The starting design was a helical minibinder of 71 residues, set against a transcobalamin-like C-terminal domain-containing protein from Actinacidiphila. Its second helix made most of the contacts, with the first helix alongside. All structures and effects described here were computed, and none was confirmed by experiment.

Target: MFRTRTPRIAFGVAALGLAAVGATAAPAAAEPSAASAAPALVQLSVVDATHTVFKGLVLTNGHTVTTASGGTHVCDGTNGGANPSRVPTPTAALDTAARLTHSSWDGPWYDSFSDYNVTTIAGETAGPGTYWNISVNGVSIPVGGCQFRIRTGDKVAFTITPF

Starting design: MKKKLKTIFKKFQKKFKKPKEKLKKELEEDPGNPDLLNFIRMFFFRFFQKNGFKIDNPEELDELLKEFLEQ

Here is the predicted structure of the unmutated complex.
Amino acid sequence: MFRTRTPRIAFGVAALGLAAVGATAAPAAAEPSAASAAPALVQLSVVDATHTVFKGLVLTNGHTVTTASGGTHVCDGTNGGANPSRVPTPTAALDTAARLTHSSWDGPWYDSFSDYNVTTIAGETAGPGTYWNISVNGVSIPVGGCQFRIRTGDKVAFTITPF
Amino acid sequence: MKKKLKTIFKKFQKKFKKPKEKLKKELEEDPGNPDLLNFIRMFFFRFFQKNGFKIDNPEELDELLKEFLEQ
């Protein structure tokens, strides 16, 4: 069973110009970053045009992923500066599920977005005029799947969607 | 609805100004890359829908993409 550390961010409130008064023993750290989030337990679904390909609970955190088309890159929410530190992400959830089920996913990496374009899940490539849409709790995410923070209890869906 | 479209497009240009410079470089290195173009189309489509404008046809989406890249 993992140990949860309660992140106590004594720093990182730069907007107030305040260093934490009398904070115990914290070293004079560099500019504080937000603490890395704990892993999230999410419900992941993968839905093609006609079927639910996968549906299940996934415990994940942001982590480094590798695809055949896109190589190895972080997928931990810090992508593009979207989050100040590691958080669980939809594409990390997909990657964790693929590892646990001995399935795969693929997509090229684009530096311009600091993210993967998820093109293929479990051998199913989004066809012409469609794409793998990523939604959280029924709402399409406005950023790439390595940038959006997810939390325990979220419903994460990858769904083939027409433009 | 041309005014609404132009307003949303200007918001998109402002939000994606920095990625646009890298995107142009990536397209120069791999001209007409269909995966990259579809990835950009996805962001246009989602951004416009979030702002209350549904792009109904692929020609309009591609016209916006061309205009974005040319500026």

Residues numbered above 100 belong to the target, and the others to the binder. Binder Phe16, Phe39, Ile40 and Phe43 gathered around Phe113 on a target helix, while Arg41 and Phe45 lay against the target's terminal Phe163.

The first mutant combined E26D, D35N and R46E. Glu26 had hydrogen-bonded to Asp111 and Ser112, Asp35 had met Pro108 and Asn117, and Arg46 had grazed the region of Ser140. Checked in silico, the trio looked like a downgrade. No reliable pose emerged, and neither the shortening nor either charge change could be singled out.

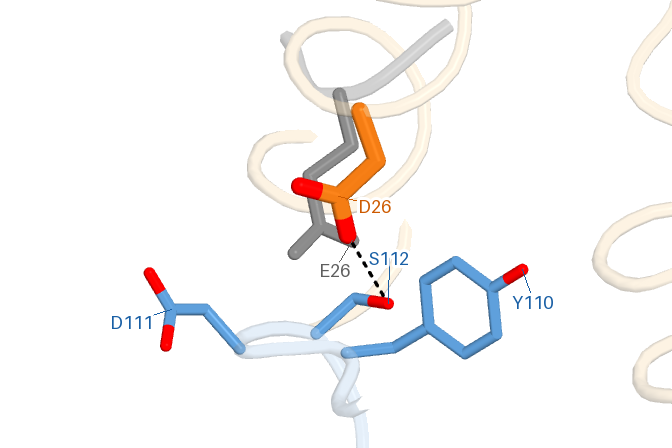
E26D beside target Tyr110, Asp111 and Ser112, with the old side chain gray, the new one orange and the target blue. In every panel, a dashed line is a polar contact in that particular model; the description keeps to bonds found in a majority of the models.

E29K and F39L came next. Glu29 had no lasting contact, whereas Phe39 lay against Tyr110, Phe113, Tyr116 and Asn117. For this variant, the predicted strength of binding shrank sharply. Its placement was uncertain, leaving the two substitutions' effects unresolved.

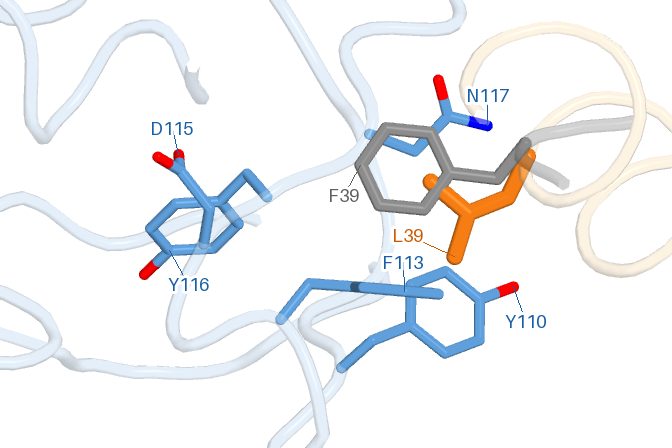
F39L with target Tyr110, Phe113, Tyr116 and Asn117.

L36W enlarged a second-helix leucine that rested on Tyr110 and shared a backbone hydrogen bond with it. Predicted affinity went down steeply, and no pose could be trusted. The indole may have been too bulky for the site.

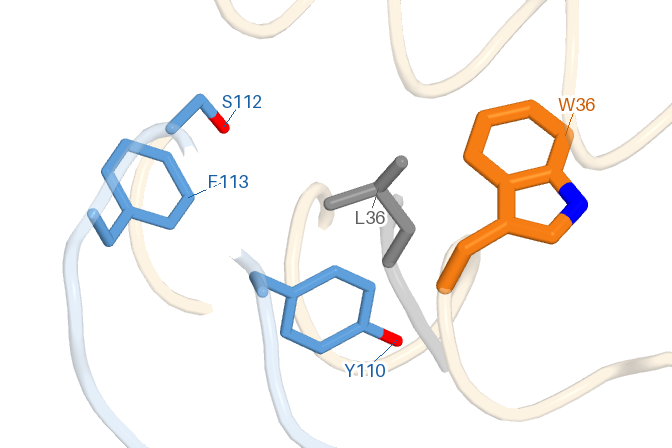
L36W near target Tyr110, Ser112 and Phe113.

L23S replaced a first-helix leucine that only brushed Ser112 and Phe113. Under this substitution, computed affinity went down. The model settled on no clear pose, and such light contacts offered little explanation.

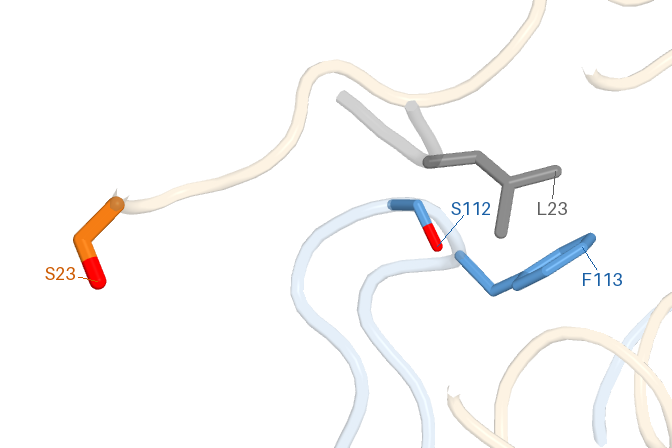
L23S, laid onto the earlier design's pose, near target Ser112 and Phe113.

L36I exchanged the leucine on Tyr110 for its isomer. Checked computationally, it looked like a major downgrade, again without a dependable pose. Taken with the tryptophan result, this suggested that leucine's shape mattered beyond its hydrophobicity.

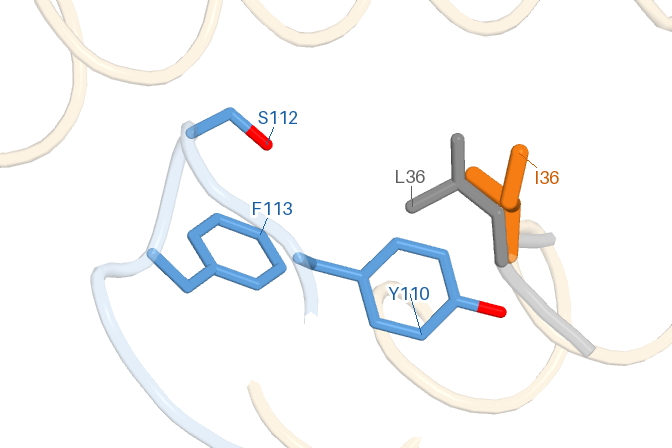
L36I near target Tyr110, Ser112 and Phe113.

F45K and K50H altered the far end of the second helix, where Phe45 had touched Phe163 and Lys50 had skimmed Pro142. The predicted strength of binding grew, and this mutant became the incumbent. Lys45 lay along Tyr131 and Phe163 and hydrogen-bonded to the Pro162 backbone. His50 met Val139 and Pro142 and bonded to the Ser140 backbone, while Arg46 gained a bond to that of Val143. Both new residues could pair nonpolar contact with hydrogen bonding, which probably suited these loops, although their shares were not separated.

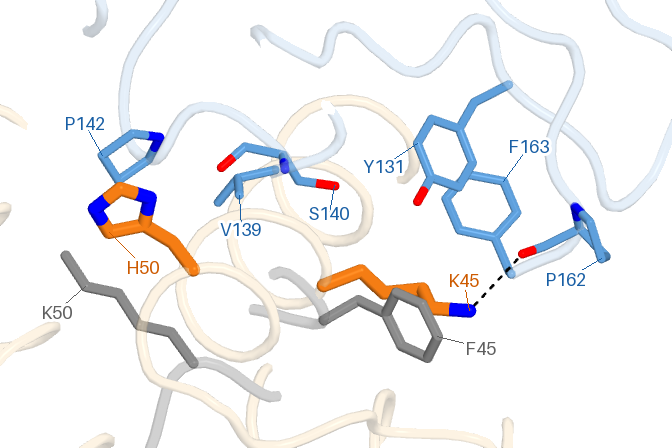
F45K and K50H among target Tyr131, Val139, Ser140, Pro142, Pro162 and Phe163.

Q49I removed a second-helix glutamine that hydrogen-bonded to Ser140. Predicted affinity went down relative to the incumbent. Isoleucine found no stable partner, so a polar contact had apparently been surrendered for bulk that did no work.

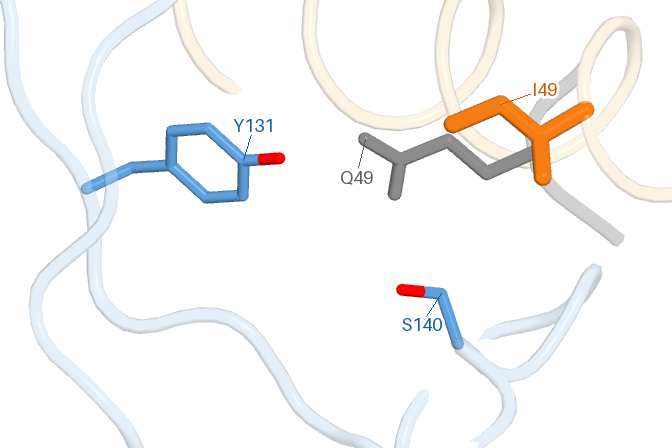
Q49I near target Tyr131 and Ser140.

L23G, K45I and L61R were introduced together. Leu23 now touched Phe113, Lys45 engaged Tyr131, Pro162 and Phe163, and Leu61 of the third helix also met Phe163. Computed affinity held steady, and the incumbent stayed. Gly23 left Phe113 as Pro19 reached it, Ile45 kept only Phe163, and Arg61 retained that same partner. Losses and gains may have cancelled.

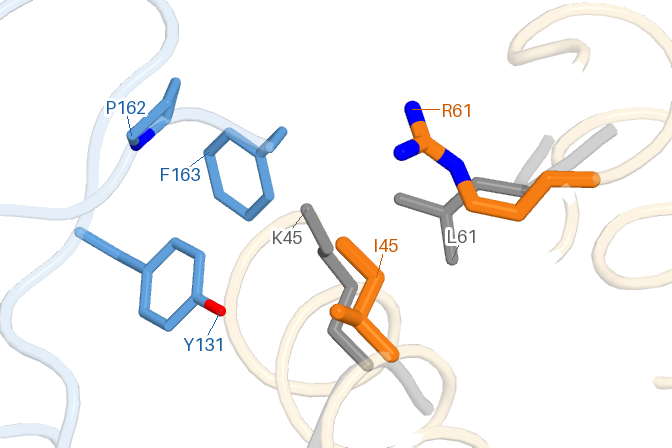
K45I and L61R with target Tyr131, Pro162 and Phe163.

Q49Y put an aromatic ring in place of the glutamine bonded to Ser140. In silico, it looked like a downgrade. Tyrosine leaned on Ser140 without hydrogen bonding, again suggesting that a large, mostly nonpolar group was a poor exchange here.

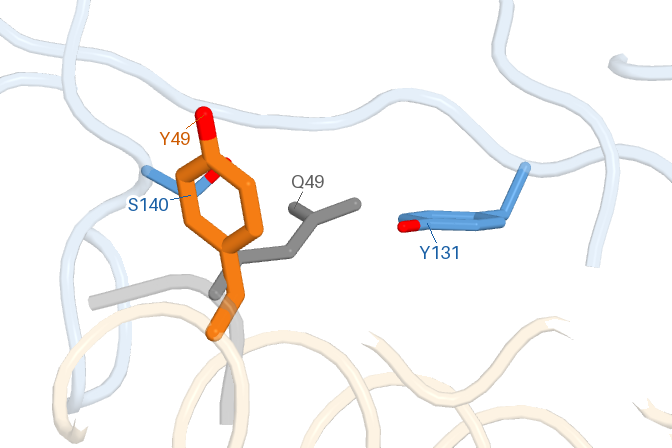
Q49Y near target Tyr131 and Ser140.

F39L was then made alone, replacing the ring that met Tyr110, Phe113, Tyr116 and Asn117. The modelled strength of binding grew, giving a new incumbent. Leucine kept all those partners but Tyr116, and contacts formed between Pro19 and Phe113, Met42 and Asn117, and Arg46 and Ile134, though Glu26 lost its bonds to the target backbone. The smaller side chain perhaps let the helices settle closer. The earlier setback with F39L could have reflected either E29K or the different background.

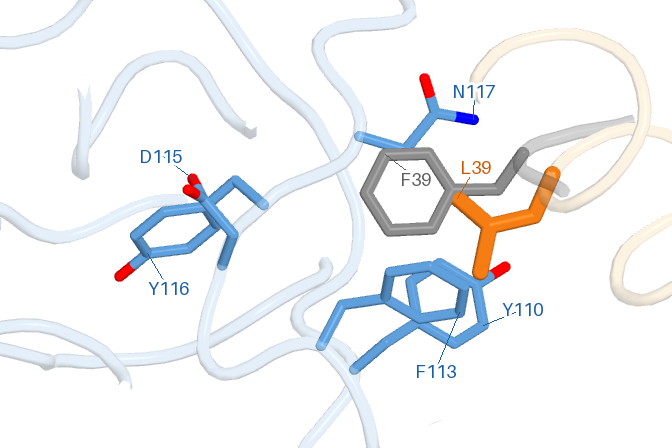
F39L with target Tyr110, Phe113, Tyr116 and Asn117.

K15D and F43Q changed a lysine that grazed Val143 and a phenylalanine spanning Phe113, Val143 and Gly144. Predicted affinity went down heavily. Asp15 had no consistent contact, Gln43 kept only Phe113, and the three contacts just gained disappeared. Losing the bridging ring was a plausible cause, though the charge reversal could also have contributed.

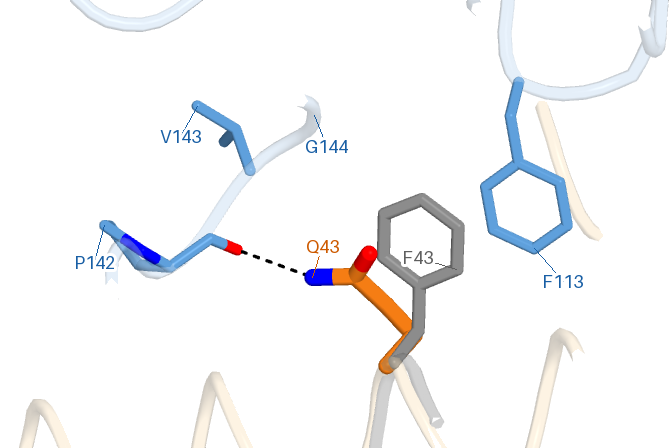
F43Q with target Phe113, Val143 and Gly144.

P19T and L39A replaced two residues that both touched Phe113, the leucine also meeting Tyr110 and Asn117. Under this pair, computed affinity went down. Thr19 reached Ser112 as well as Phe113, but Ala39 and Phe16 both lost Phe113. Alanine may have been too short to cover that ring.

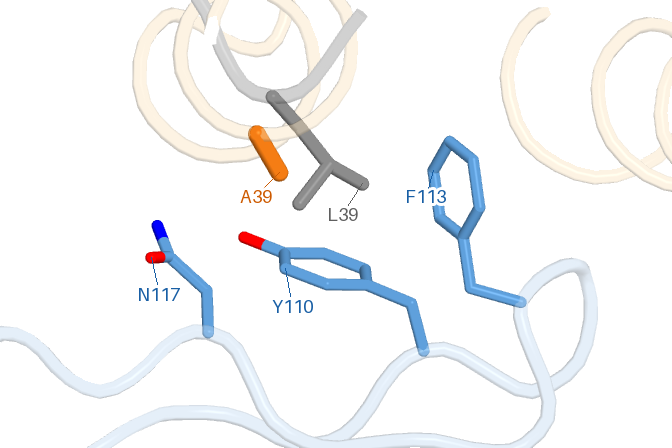
L39A with target Tyr110, Phe113 and Asn117.

H50R replaced the histidine that touched Val139 and Pro142 and bonded to the Ser140 backbone. Checked in silico, it looked like a severe downgrade. Arginine preserved the bond and the Pro142 contact but lost Val139, and several contacts elsewhere shifted. A compact ring seemed to fit this loop better than a long, flexible cation.

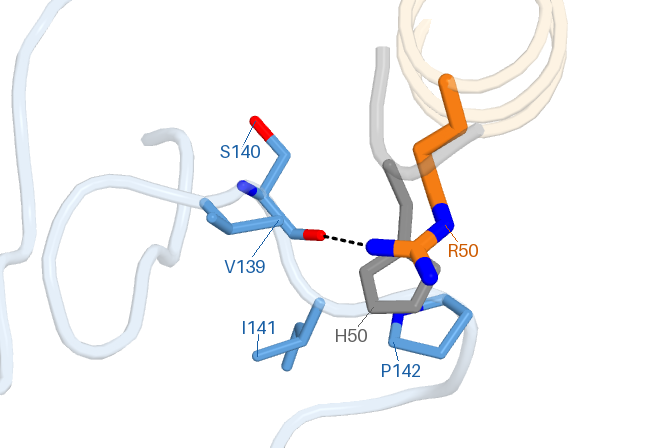
H50R along target Val139, Ser140, Ile141 and Pro142.

P19T was next paired with F43Y. Pro19 had rested on Phe113, and Phe43 on Phe113, Val143 and Gly144. The predicted strength of binding grew greatly, and this mutant became the incumbent. Thr19 added contact with Ser112 and a hydrogen bond to its backbone, while Tyr43 kept all three partners. Adding hydroxyl groups without giving up packing probably helped, but neither substitution was tested alone.

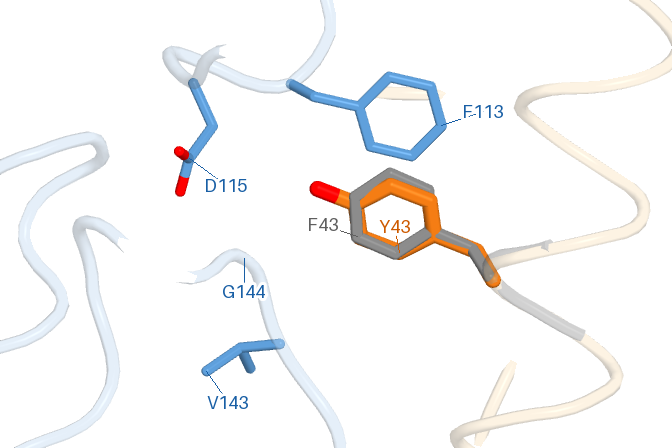
F43Y with target Phe113, Asp115, Val143 and Gly144.

F16L and E26Q changed two first-helix residues, one touching Phe113 and the other hydrogen-bonded to Ser112. Predicted affinity went down sharply. Gln26 kept its bond, whereas Leu16 lost contact. The missing ring or the missing charge might have been responsible, but the contacts did not explain so large a fall.

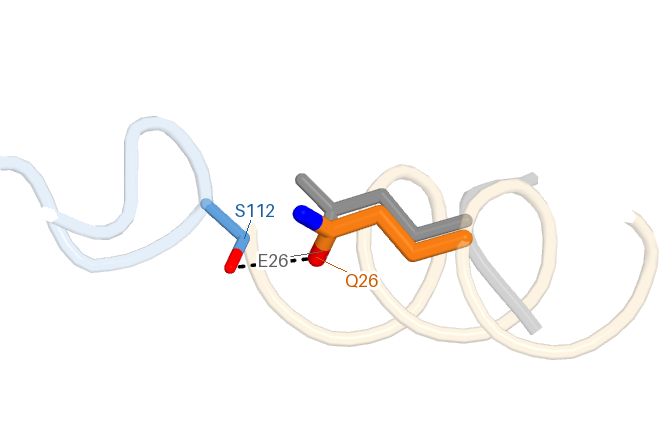
E26Q beside target Ser112.

L23I altered the leucine now lying against Ser112 and Phe113. Under this substitution, computed affinity held steady, and the incumbent was retained. Isoleucine kept Phe113 alone, and Phe16 slipped off that ring. Position 23 appeared less particular about branching than position 36.

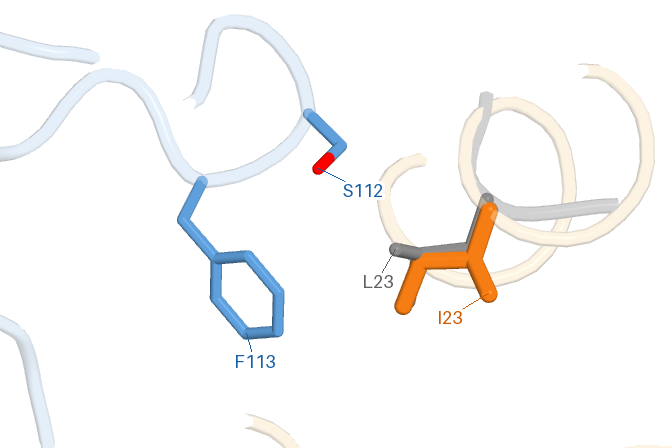
L23I near target Ser112 and Phe113.

M42S, F44I and Q49A were combined in the second helix. Met42 had touched Tyr131, Phe44 had no regular partner, and Gln49 had bonded to Ser140. In silico, the set looked like an upgrade, and it was kept. Ser42 still met Tyr131, Ile44 stayed clear of the target, and Ala49 merely brushed Ser140. Asp35 gained Pro108 and a hydrogen bond to Tyr110, and Glu26 regained the Asp111 backbone, while Phe16 lost Phe113 and Thr19 its hydrogen bond. Smaller side chains may have let the helix reseat, and the Gln49 bond was evidently dispensable in this combination.

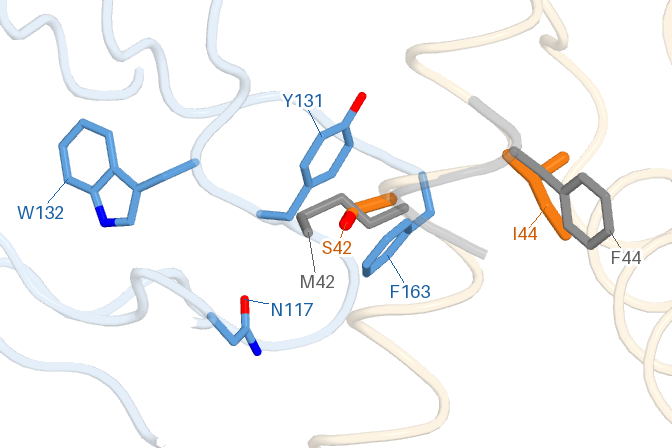
M42S and F44I near target Asn117, Tyr131, Trp132 and Phe163.

That mutant was the best overall, with a confidently modelled interface and far stronger predicted binding than the start. It carried P19T, F39L, M42S, F43Y, F44I, F45K, Q49A and K50H.

Final design: MKKKLKTIFKKFQKKFKKTKEKLKKELEEDPGNPDLLNLIRSYIKRFFAHNGFKIDNPEELDELLKEFLEQ

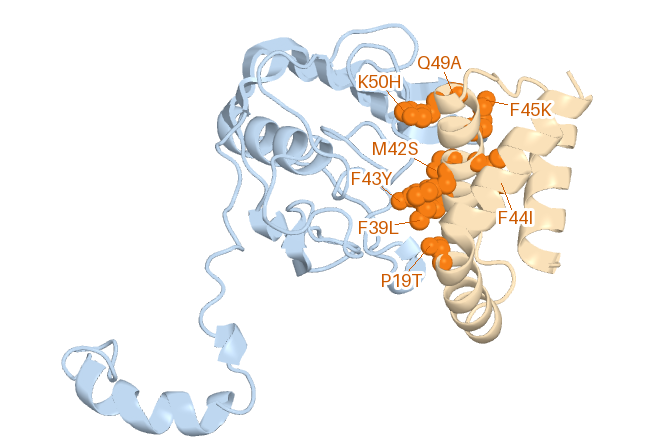
The final complex, with the target pale blue, the binder pale orange and side chains that differ from the start as orange spheres.

The predictions favored close cover of target Tyr110 and Phe113, with leucines at binder positions 36 and 39, supported by Thr19, Leu23 and Ile40. They favored an aromatic ring at 43 bridging Phe113 and Val143, and the final tyrosine also bonded to the Gly144 backbone. Polar residues secured the edges: Glu26 at Asp111 and Ser112, Asp35 at Tyr110 and Asn117, Arg46 and His50 along the backbone from Ser140 to Val143, and Lys45 at Pro162 and Phe163. Small residues served at 42 and 49. The predictions argued against tryptophan or isoleucine at 36, serine at 23, bulky hydrophobes at 49 and arginine at 50. Less certainly, because other substitutions came with them, they also disfavored alanine at 39, glutamine at 43 and replacing Glu26.